The target is the ATP-dependent DNA helicase RecG from Georgenia.

Target sequence: MAEAPSRRRTRVVGVLVAVTYRPSGSPVGLVGRLTDGRTEVDLVWLGRREIPGIAPGRRLVAEGVVYTGGLRPTIFNPAYRLLREDS

Starting nanobody, numbered sequentially along the chain: QVQLVETGGGLVQPGGSLRLSCTASGFFIIVFDMNWVRQAPGKGLEWLSSIDAIEGTLTYADSVKGRFTISRDNAKNTLYLQMNSLQPDDTAVYFCARSGYFIGDGGKPYWGQGTQVTVSS

Predicted complex (target, then binder):
Amino acid sequence: MAEAPSRRRTRVVGVLVAVTYRPSGSPVGLVGRLTDGRTEVDLVWLGRREIPGIAPGRRLVAEGVVYTGGLRPTIFNPAYRLLREDS
Amino acid sequence: QVQLVETGGGLVQPGGSLRLSCTASGFFIIVFDMNWVRQAPGKGLEWLSSIDAIEGTLTYADSVKGRFTISRDNAKNTLYLQMNSLQPDDTAVYFCARSGYFIGDGGKPYWGQGTQVTVSS
Repeated sequence: MAEAPSRRRTRVVGVLVAVTYRPSGSPVGLVGRLTDGRTEVDLVWLGRREIPGIAPGRRLVAEGVVYTGGLRPTIFNPAYRLLREDS
Repeated sequence: QVQLVETGGGLVQPGGSLRLSCTASGFFIIVFDMNWVRQAPGKGLEWLSSIDAIEGTLTYADSVKGRFTISRDNAKNTLYLQMNSLQPDDTAVYFCARSGYFIGDGGKPYWGQGTQVTVSS
């Protein structure tokens, strides 16, 4: 799982299309699937069950190290900001 | 697949106006930096305008500032360029371009096929 494909933190902008909570396994985490309309990345907040404003349909910018060892590129505990919910 | 299609070009007299459209498919334009560029006959590419994915900041080349306006319509996944006060040296093929990347794209820019704008009396 833990591969570091880049020397630098990666910044991505996208729309959340799914938010799920992983109660099994350790550690417990909230998973947000972010898309640009073509490809997807998972945002995983370890030890979190919910984060205000993190919901399907929200646009956000996230930054962190991308790991490619799993089913989908994943950023753990990203720095993030919810973007304005404009029309 | 990613596709950008420009429309709205044509023949216009000096001082006239045109609005270009660029419809994107295969990705959401609101989450990428989007650009207009042009290529005049026998010349290289000239960047004209951009809209920033994060803040929506608009930028313009000095050559078009005050005459051209970039905008977008998220619901239609379409980028626009309103061009006013057109002059003969605005004659070119106009392209929209997606810059930046999402994970897995490898930093590849995407371009449309272009639309011809001809300003002539």

Nothing here is measured in a lab: every structure and outcome is a computed prediction.

Round 1 changes the binder's Ala53 to Tyr in CDR2, where alanine makes a backbone hydrogen bond with target Arg59. Would adopting this variant improve predicted binding over the starting design?

Result: No, it is a large setback, and the start remains the current lead. The variant has no reliable modelled placement, perhaps because the site cannot accommodate a ring.

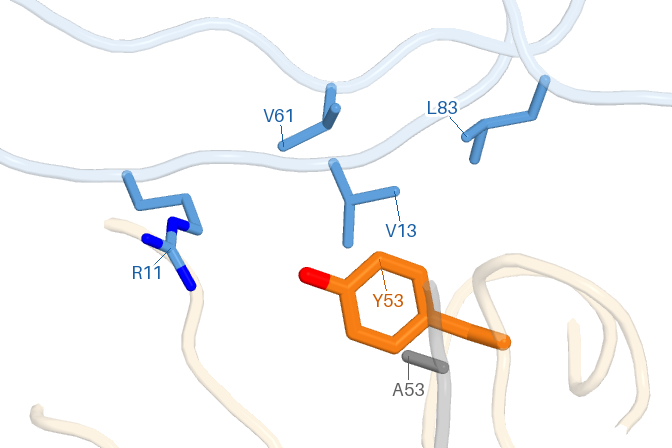
Ala53 to Tyr near target Val13, Val61 and Leu83, with the old side chain gray, the new one orange and target residues blue. Throughout, dashed lines are the polar contacts of just the one model drawn; the text goes by what most predictions agree on, which may be fewer bonds.

Round 2 changes Phe28 to Ala in CDR1. Phenylalanine rests against target Val15, Asp36 and Gly37, sharing a backbone hydrogen bond with Asp36. How does the variant stack up against the current lead on predicted binding?

Result: Far behind it, with no convincing complex. Alanine could still make the backbone bond, so the ring's packing probably matters.

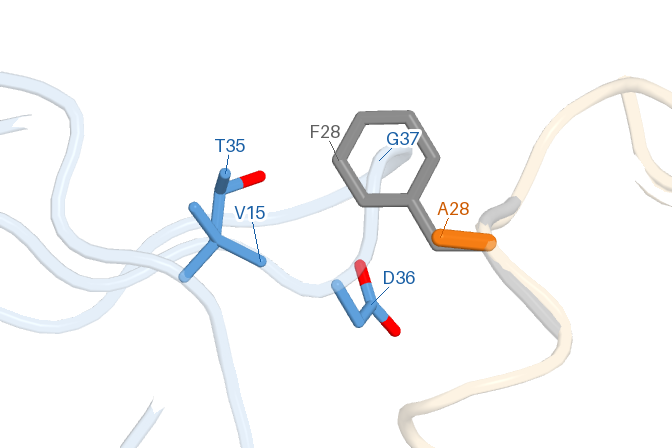
Phe28 to Ala, overlaid on the earlier pose, beside target Val15, Asp36 and Gly37.

Round 3 changes Phe102 to Leu in CDR3, where the ring contacts target Thr35, Asp36, Thr39, Glu40 and Val41. Is this a predicted gain in affinity?

Result: No, predicted affinity falls. The binder's placement becomes uncertain; leucine is also hydrophobic, but its branched shape may fit poorly here.

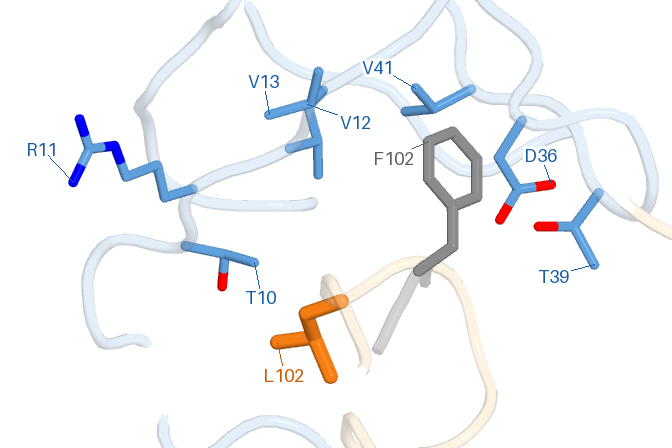
Phe102 to Leu near target Asp36, Thr39 and Val41.

Round 4 pairs Phe102 to Val with Ile103 to Ser. Beside the binder's Phe102, Ile103 touches target Val12, Val41 and Val66 and makes a backbone hydrogen bond with Thr39. Is the variant predicted to bind more tightly than the current lead?

Result: No, much less tightly, and no dependable arrangement emerges. Polar serine probably suits the valine patch poorly, though either swap could contribute.

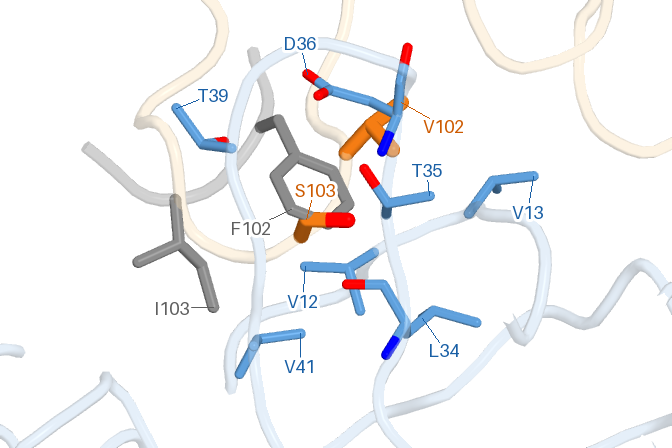
Phe102 to Val and Ile103 to Ser, overlaid on the earlier pose, near target Val12, Thr39 and Val41.

Round 5 combines Ile30 to Asp in CDR1 with Phe102 to Glu. The isoleucine leans on target Arg59, and the phenylalanine's partners include target Asp36 and Glu40. Does the variant retain less predicted affinity than the current lead?

Result: Yes, far less, with no trustworthy placement. Glutamate may be repelled by those acidic neighbours, but the swaps' effects cannot be separated.

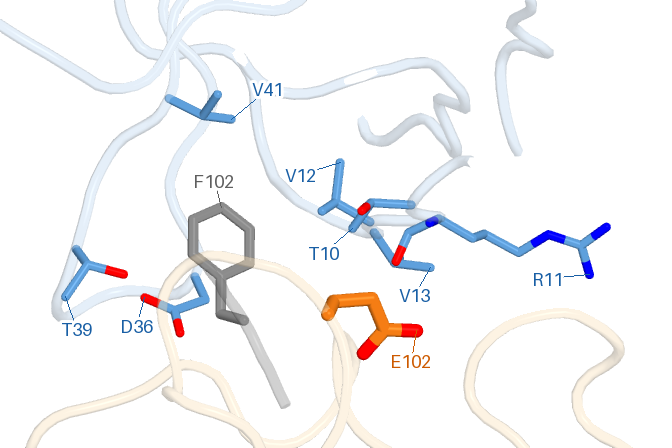
Phe102 to Glu, overlaid on the earlier pose, near target Val13, Asp36 and Val41.

Round 6 changes Asp105 to Tyr in CDR3, where aspartate forms a salt bridge with target Arg38. Would replacing the current lead with this variant improve predicted binding?

Result: No, it is a lateral change and is not kept. Tyrosine only grazes target Thr68, which suggests that the salt bridge contributes little.

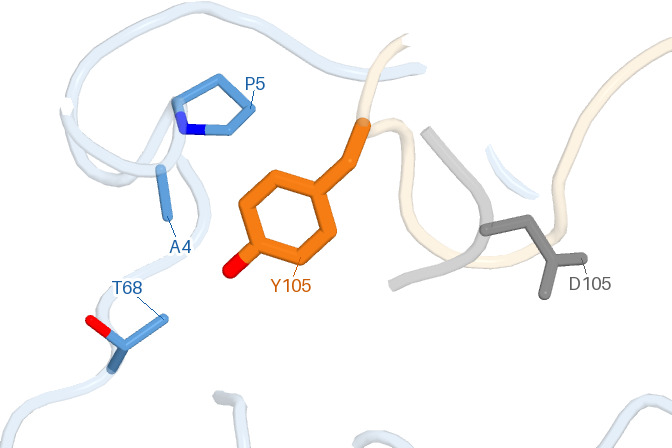
Asp105 to Tyr near target Ala4, Pro5 and Thr68, with the old binder overlaid on the new pose.

Round 7 joins Val31 to Phe with Ile103 to Gln. CDR1's Val31 nestles against target Val13, Gly14, Asp36 and Arg59, while the binder's Ile103 covers the target's valine patch. How does predicted binding compare with the current lead's?

Result: It falls far behind, and the complex is poorly defined. Crowding at position 31, polarity at 103, or both could be responsible.

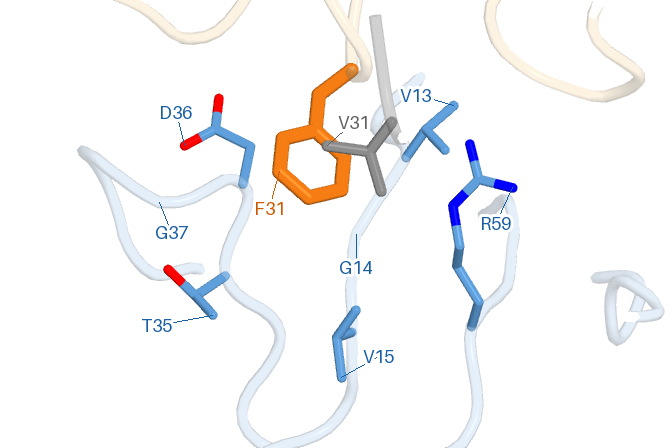
Val31 to Phe among target Val13, Gly14, Asp36 and Arg59.

Round 8 changes the binder's Ile103 to Phe, replacing the side chain that meets target Val12, Val41 and Val66. Is this swap expected to gain affinity?

Result: No, predicted affinity is about unchanged, and isoleucine stays. The ring meets target Val66, Thr68 and Pro73, apparently trading one set of packing contacts for a comparable one.

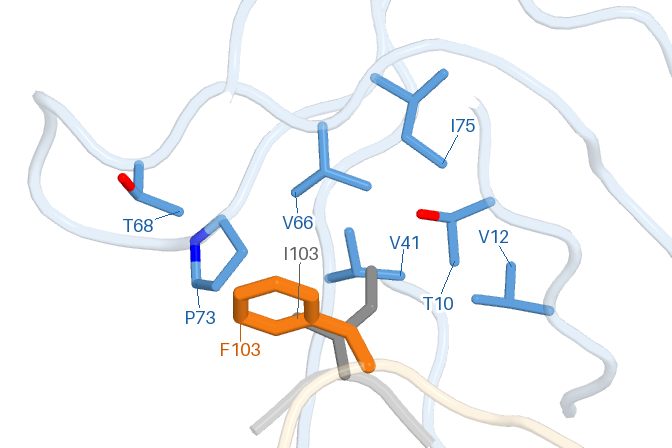
Ile103 to Phe near target Val41, Val66, Thr68 and Pro73.

Round 9 changes Gly56 to Trp in CDR2, where glycine has no consistent contact with the target. Is the variant modelled to bind more tightly than the current lead?

Result: Yes, much more tightly, and it becomes the current lead. Tryptophan lies against target Arg59, Arg84, Glu85 and Asp86, its broad ring probably suiting arginine's flat charged group and long stem. The binder's Ile30 and Ile54 also gain backbone hydrogen bonds with target Arg59, and its Phe102 reaches target Leu34.

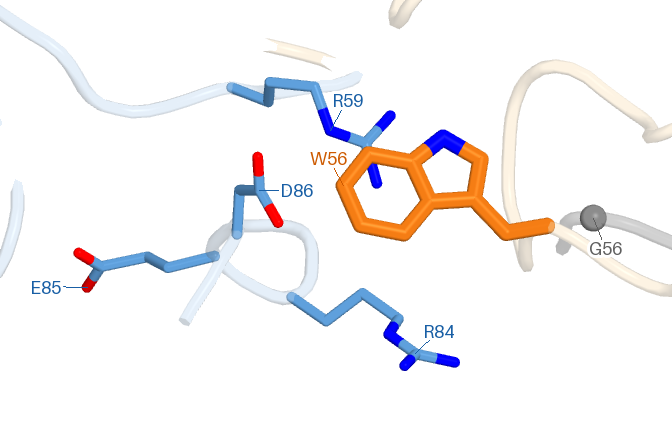
Gly56 to Trp beside target Arg59, Arg84, Glu85 and Asp86.

Round 10 combines Tyr101 to Phe with Phe102 to Tyr in CDR3. Tyr101 touches target Arg11, while Phe102 spans a target surface including Val12, Val13, Leu34 and Val41. Does the variant retain less predicted affinity than the current lead?

Result: Yes, it retains less. Phe101 keeps its contact, but Tyr102 merely brushes target Pro5, Arg11 and Val12, and the binder's Ile103 trades target Pro73 for Asp36 and Thr39. The added hydroxyl may displace the ring, though neither swap is tested alone.

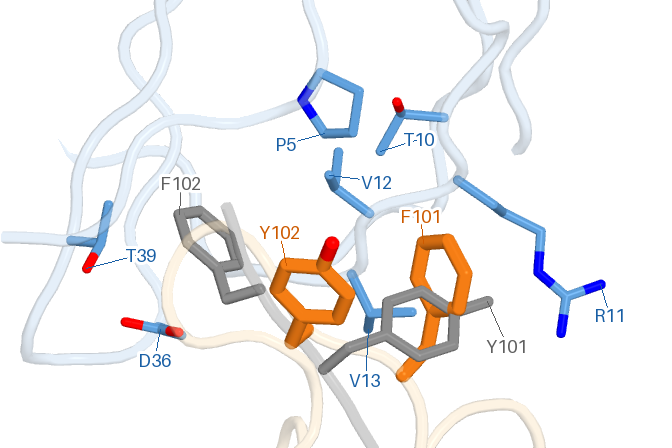
Tyr101 to Phe and Phe102 to Tyr near target Pro5, Arg11 and Val12.

Round 11 changes the binder's Trp56 to Asp, where the ring lies along target Arg59 and Arg84 through Asp86. Would this variant improve on the current lead's predicted binding?

Result: No, it is a major setback, with no credible docking. The likely causes are lost ring packing and a negative charge near target Glu85 and Asp86.

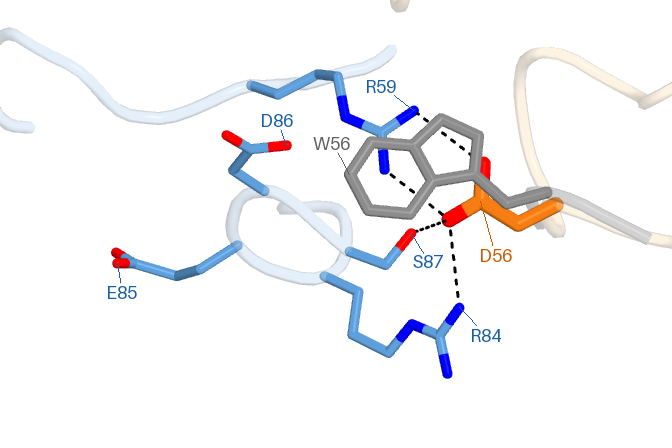
Trp56 to Asp beside target Arg59, Glu85 and Asp86.

Round 12 changes Gly26 to His in CDR1, where glycine just skims target Gly37 and Arg38. How does the variant stack up against the current lead on modelled binding?

Result: Ahead of it, so His26 joins Trp56 in the current lead. Histidine only skims the same residues, leaving the gain unexplained by contacts.

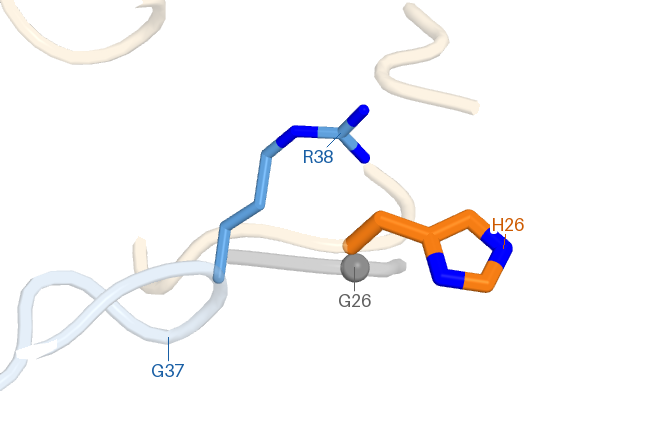
Gly26 to His near target Gly37 and Arg38.

Round 13 changes Ile54 to Tyr in CDR2. Isoleucine sits against target Val13 and Leu83 and makes a backbone hydrogen bond with Arg59. Does this swap raise predicted affinity?

Result: No, it lowers it sharply, and the binder cannot be placed reliably. Tyrosine is probably too long for this hydrophobic spot.

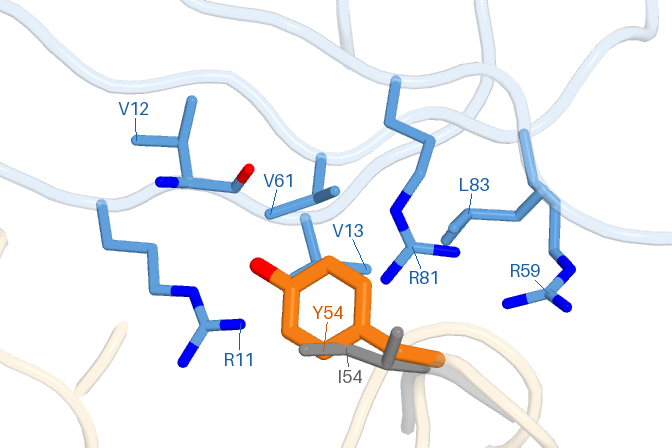
Ile54 to Tyr, overlaid on the earlier pose, near target Val13, Arg59 and Leu83.

Round 14 changes the binder's Ala53 to Ser, at its backbone hydrogen bond with target Arg59. Is the variant expected to bind more tightly than the current lead?

Result: No, far less tightly. That bond survives, but the binder's Ile30 loses its own bond to Arg59, Trp56 leaves target Glu85, and Tyr101 leaves target Arg11. Even an added hydroxyl seems enough to disturb the fit.

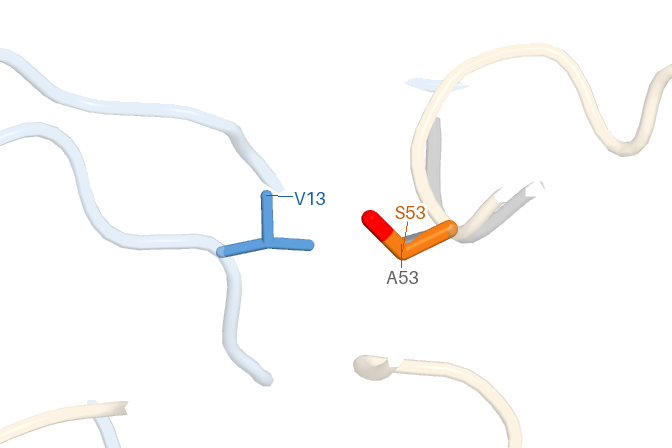
Ala53 to Ser beside target Val13.

Round 15 changes Gly106 to Tyr in CDR3, where glycine lightly touches target Asp36. Does the variant hold less predicted affinity than the current lead?

Result: Yes, it holds less. Tyrosine reaches target Arg8 and the binder's Ile103 gains target Val12, but its Ile54 loses target Leu83. Its Tyr101 also loses packing with target Val12 and a backbone bond with Val13. These losses may outweigh the additions.

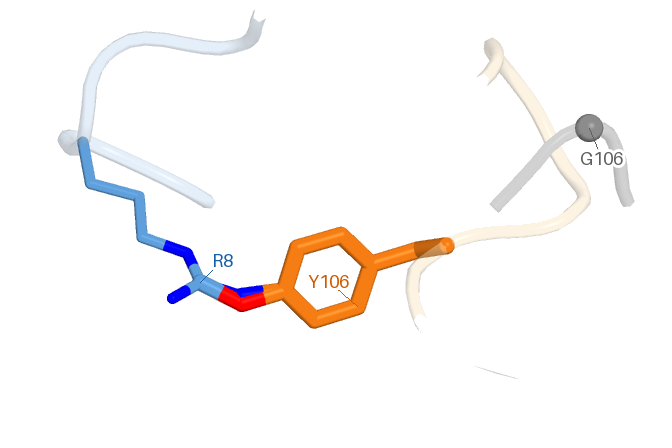
Gly106 to Tyr near target Arg8, with the old binder overlaid on the new pose.

Round 16 changes the binder's Val31 to Tyr, amid target Val13, Gly14, Asp36 and Arg59. Would trading the current lead for this variant improve predicted binding?

Result: No, it is a large setback, without a well-defined complex. This swap comes alone, strengthening the inference that position 31 has little room for a ring.

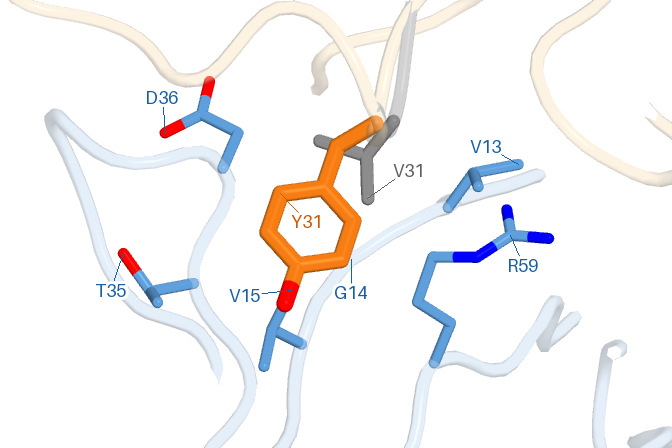
Val31 to Tyr, overlaid on the earlier pose, among target Val13, Gly14, Asp36 and Arg59.

Round 17 pairs Phe102 to Gly with Asp105 to Gly in CDR3. The ring's target partners include Val12, Val13, Leu34, Thr35 and Val41, and the aspartate forms a salt bridge with target Arg38. How does the variant compare with the current lead on predicted binding?

Result: Ahead of it, and both swaps are kept. The binder's Gly102 bonds backbone to backbone with target Val13, while Gly105 makes no lasting contact. Its Tyr101 gives up that Val13 bond and contact with target Val12. Its Ile103 leaves target Pro73, gaining Leu34, Thr35 and a backbone bond with Asp36. A more flexible loop may let isoleucine take over some of the ring's surface, but neither swap can be credited alone.

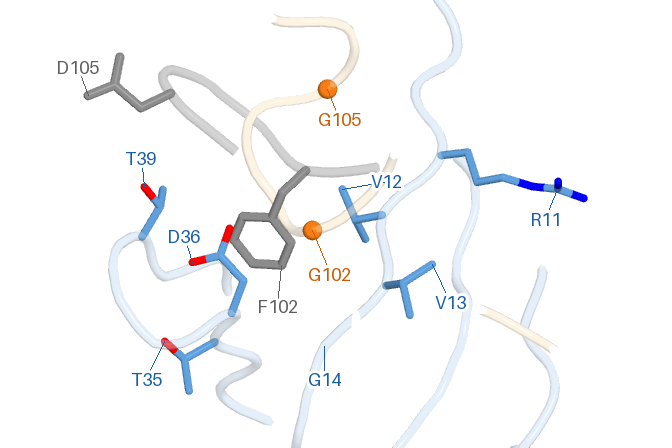
Phe102 to Gly and Asp105 to Gly near target Val13, Thr35 and Asp36.

The best design overall carries Gly26 to His, Gly56 to Trp, Phe102 to Gly and Asp105 to Gly. Its interface is confidently modelled, and its predicted binding is far better than the start's.

Final sequence: QVQLVETGGGLVQPGGSLRLSCTASHFFIIVFDMNWVRQAPGKGLEWLSSIDAIEWTLTYADSVKGRFTISRDNAKNTLYLQMNSLQPDDTAVYFCARSGYGIGGGGKPYWGQGTQVTVSS

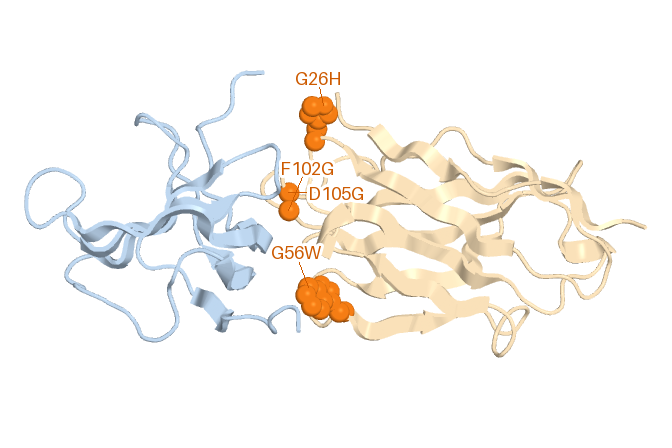
The whole final complex, with the target pale blue, the binder pale orange and side chains that differ from the start as orange spheres.

The predictions favor a binder that grips the target around Val13, Asp36 and Arg59 through close packing and backbone hydrogen bonds. In CDR1, that means a ring at Phe28 and a compact Val31, with His26 helping for unclear reasons. In CDR2, it means a tiny Ala53, an aliphatic Ile54 and a broad Trp56 against target Arg59 and the Arg84 to Asp86 loop. The binder's Glu55 pairs with target Arg81, though its contribution is untested.

In CDR3, the predictions favor a hydrophobic residue at 103, where isoleucine and phenylalanine fare alike in the starting design. Position 102 works as phenylalanine or, better still when paired with Gly105, as a glycine bonded to the target's strand. The salt bridge to target Arg38 appears dispensable.

On the binder, the predictions disfavor rings at 31, 53, 54 and 106, serine at 53, alanine at 28, aspartate at 56 and leucine at 102. Polar replacements at 30, 102 and 103 also fare poorly, though they are tried only alongside other swaps.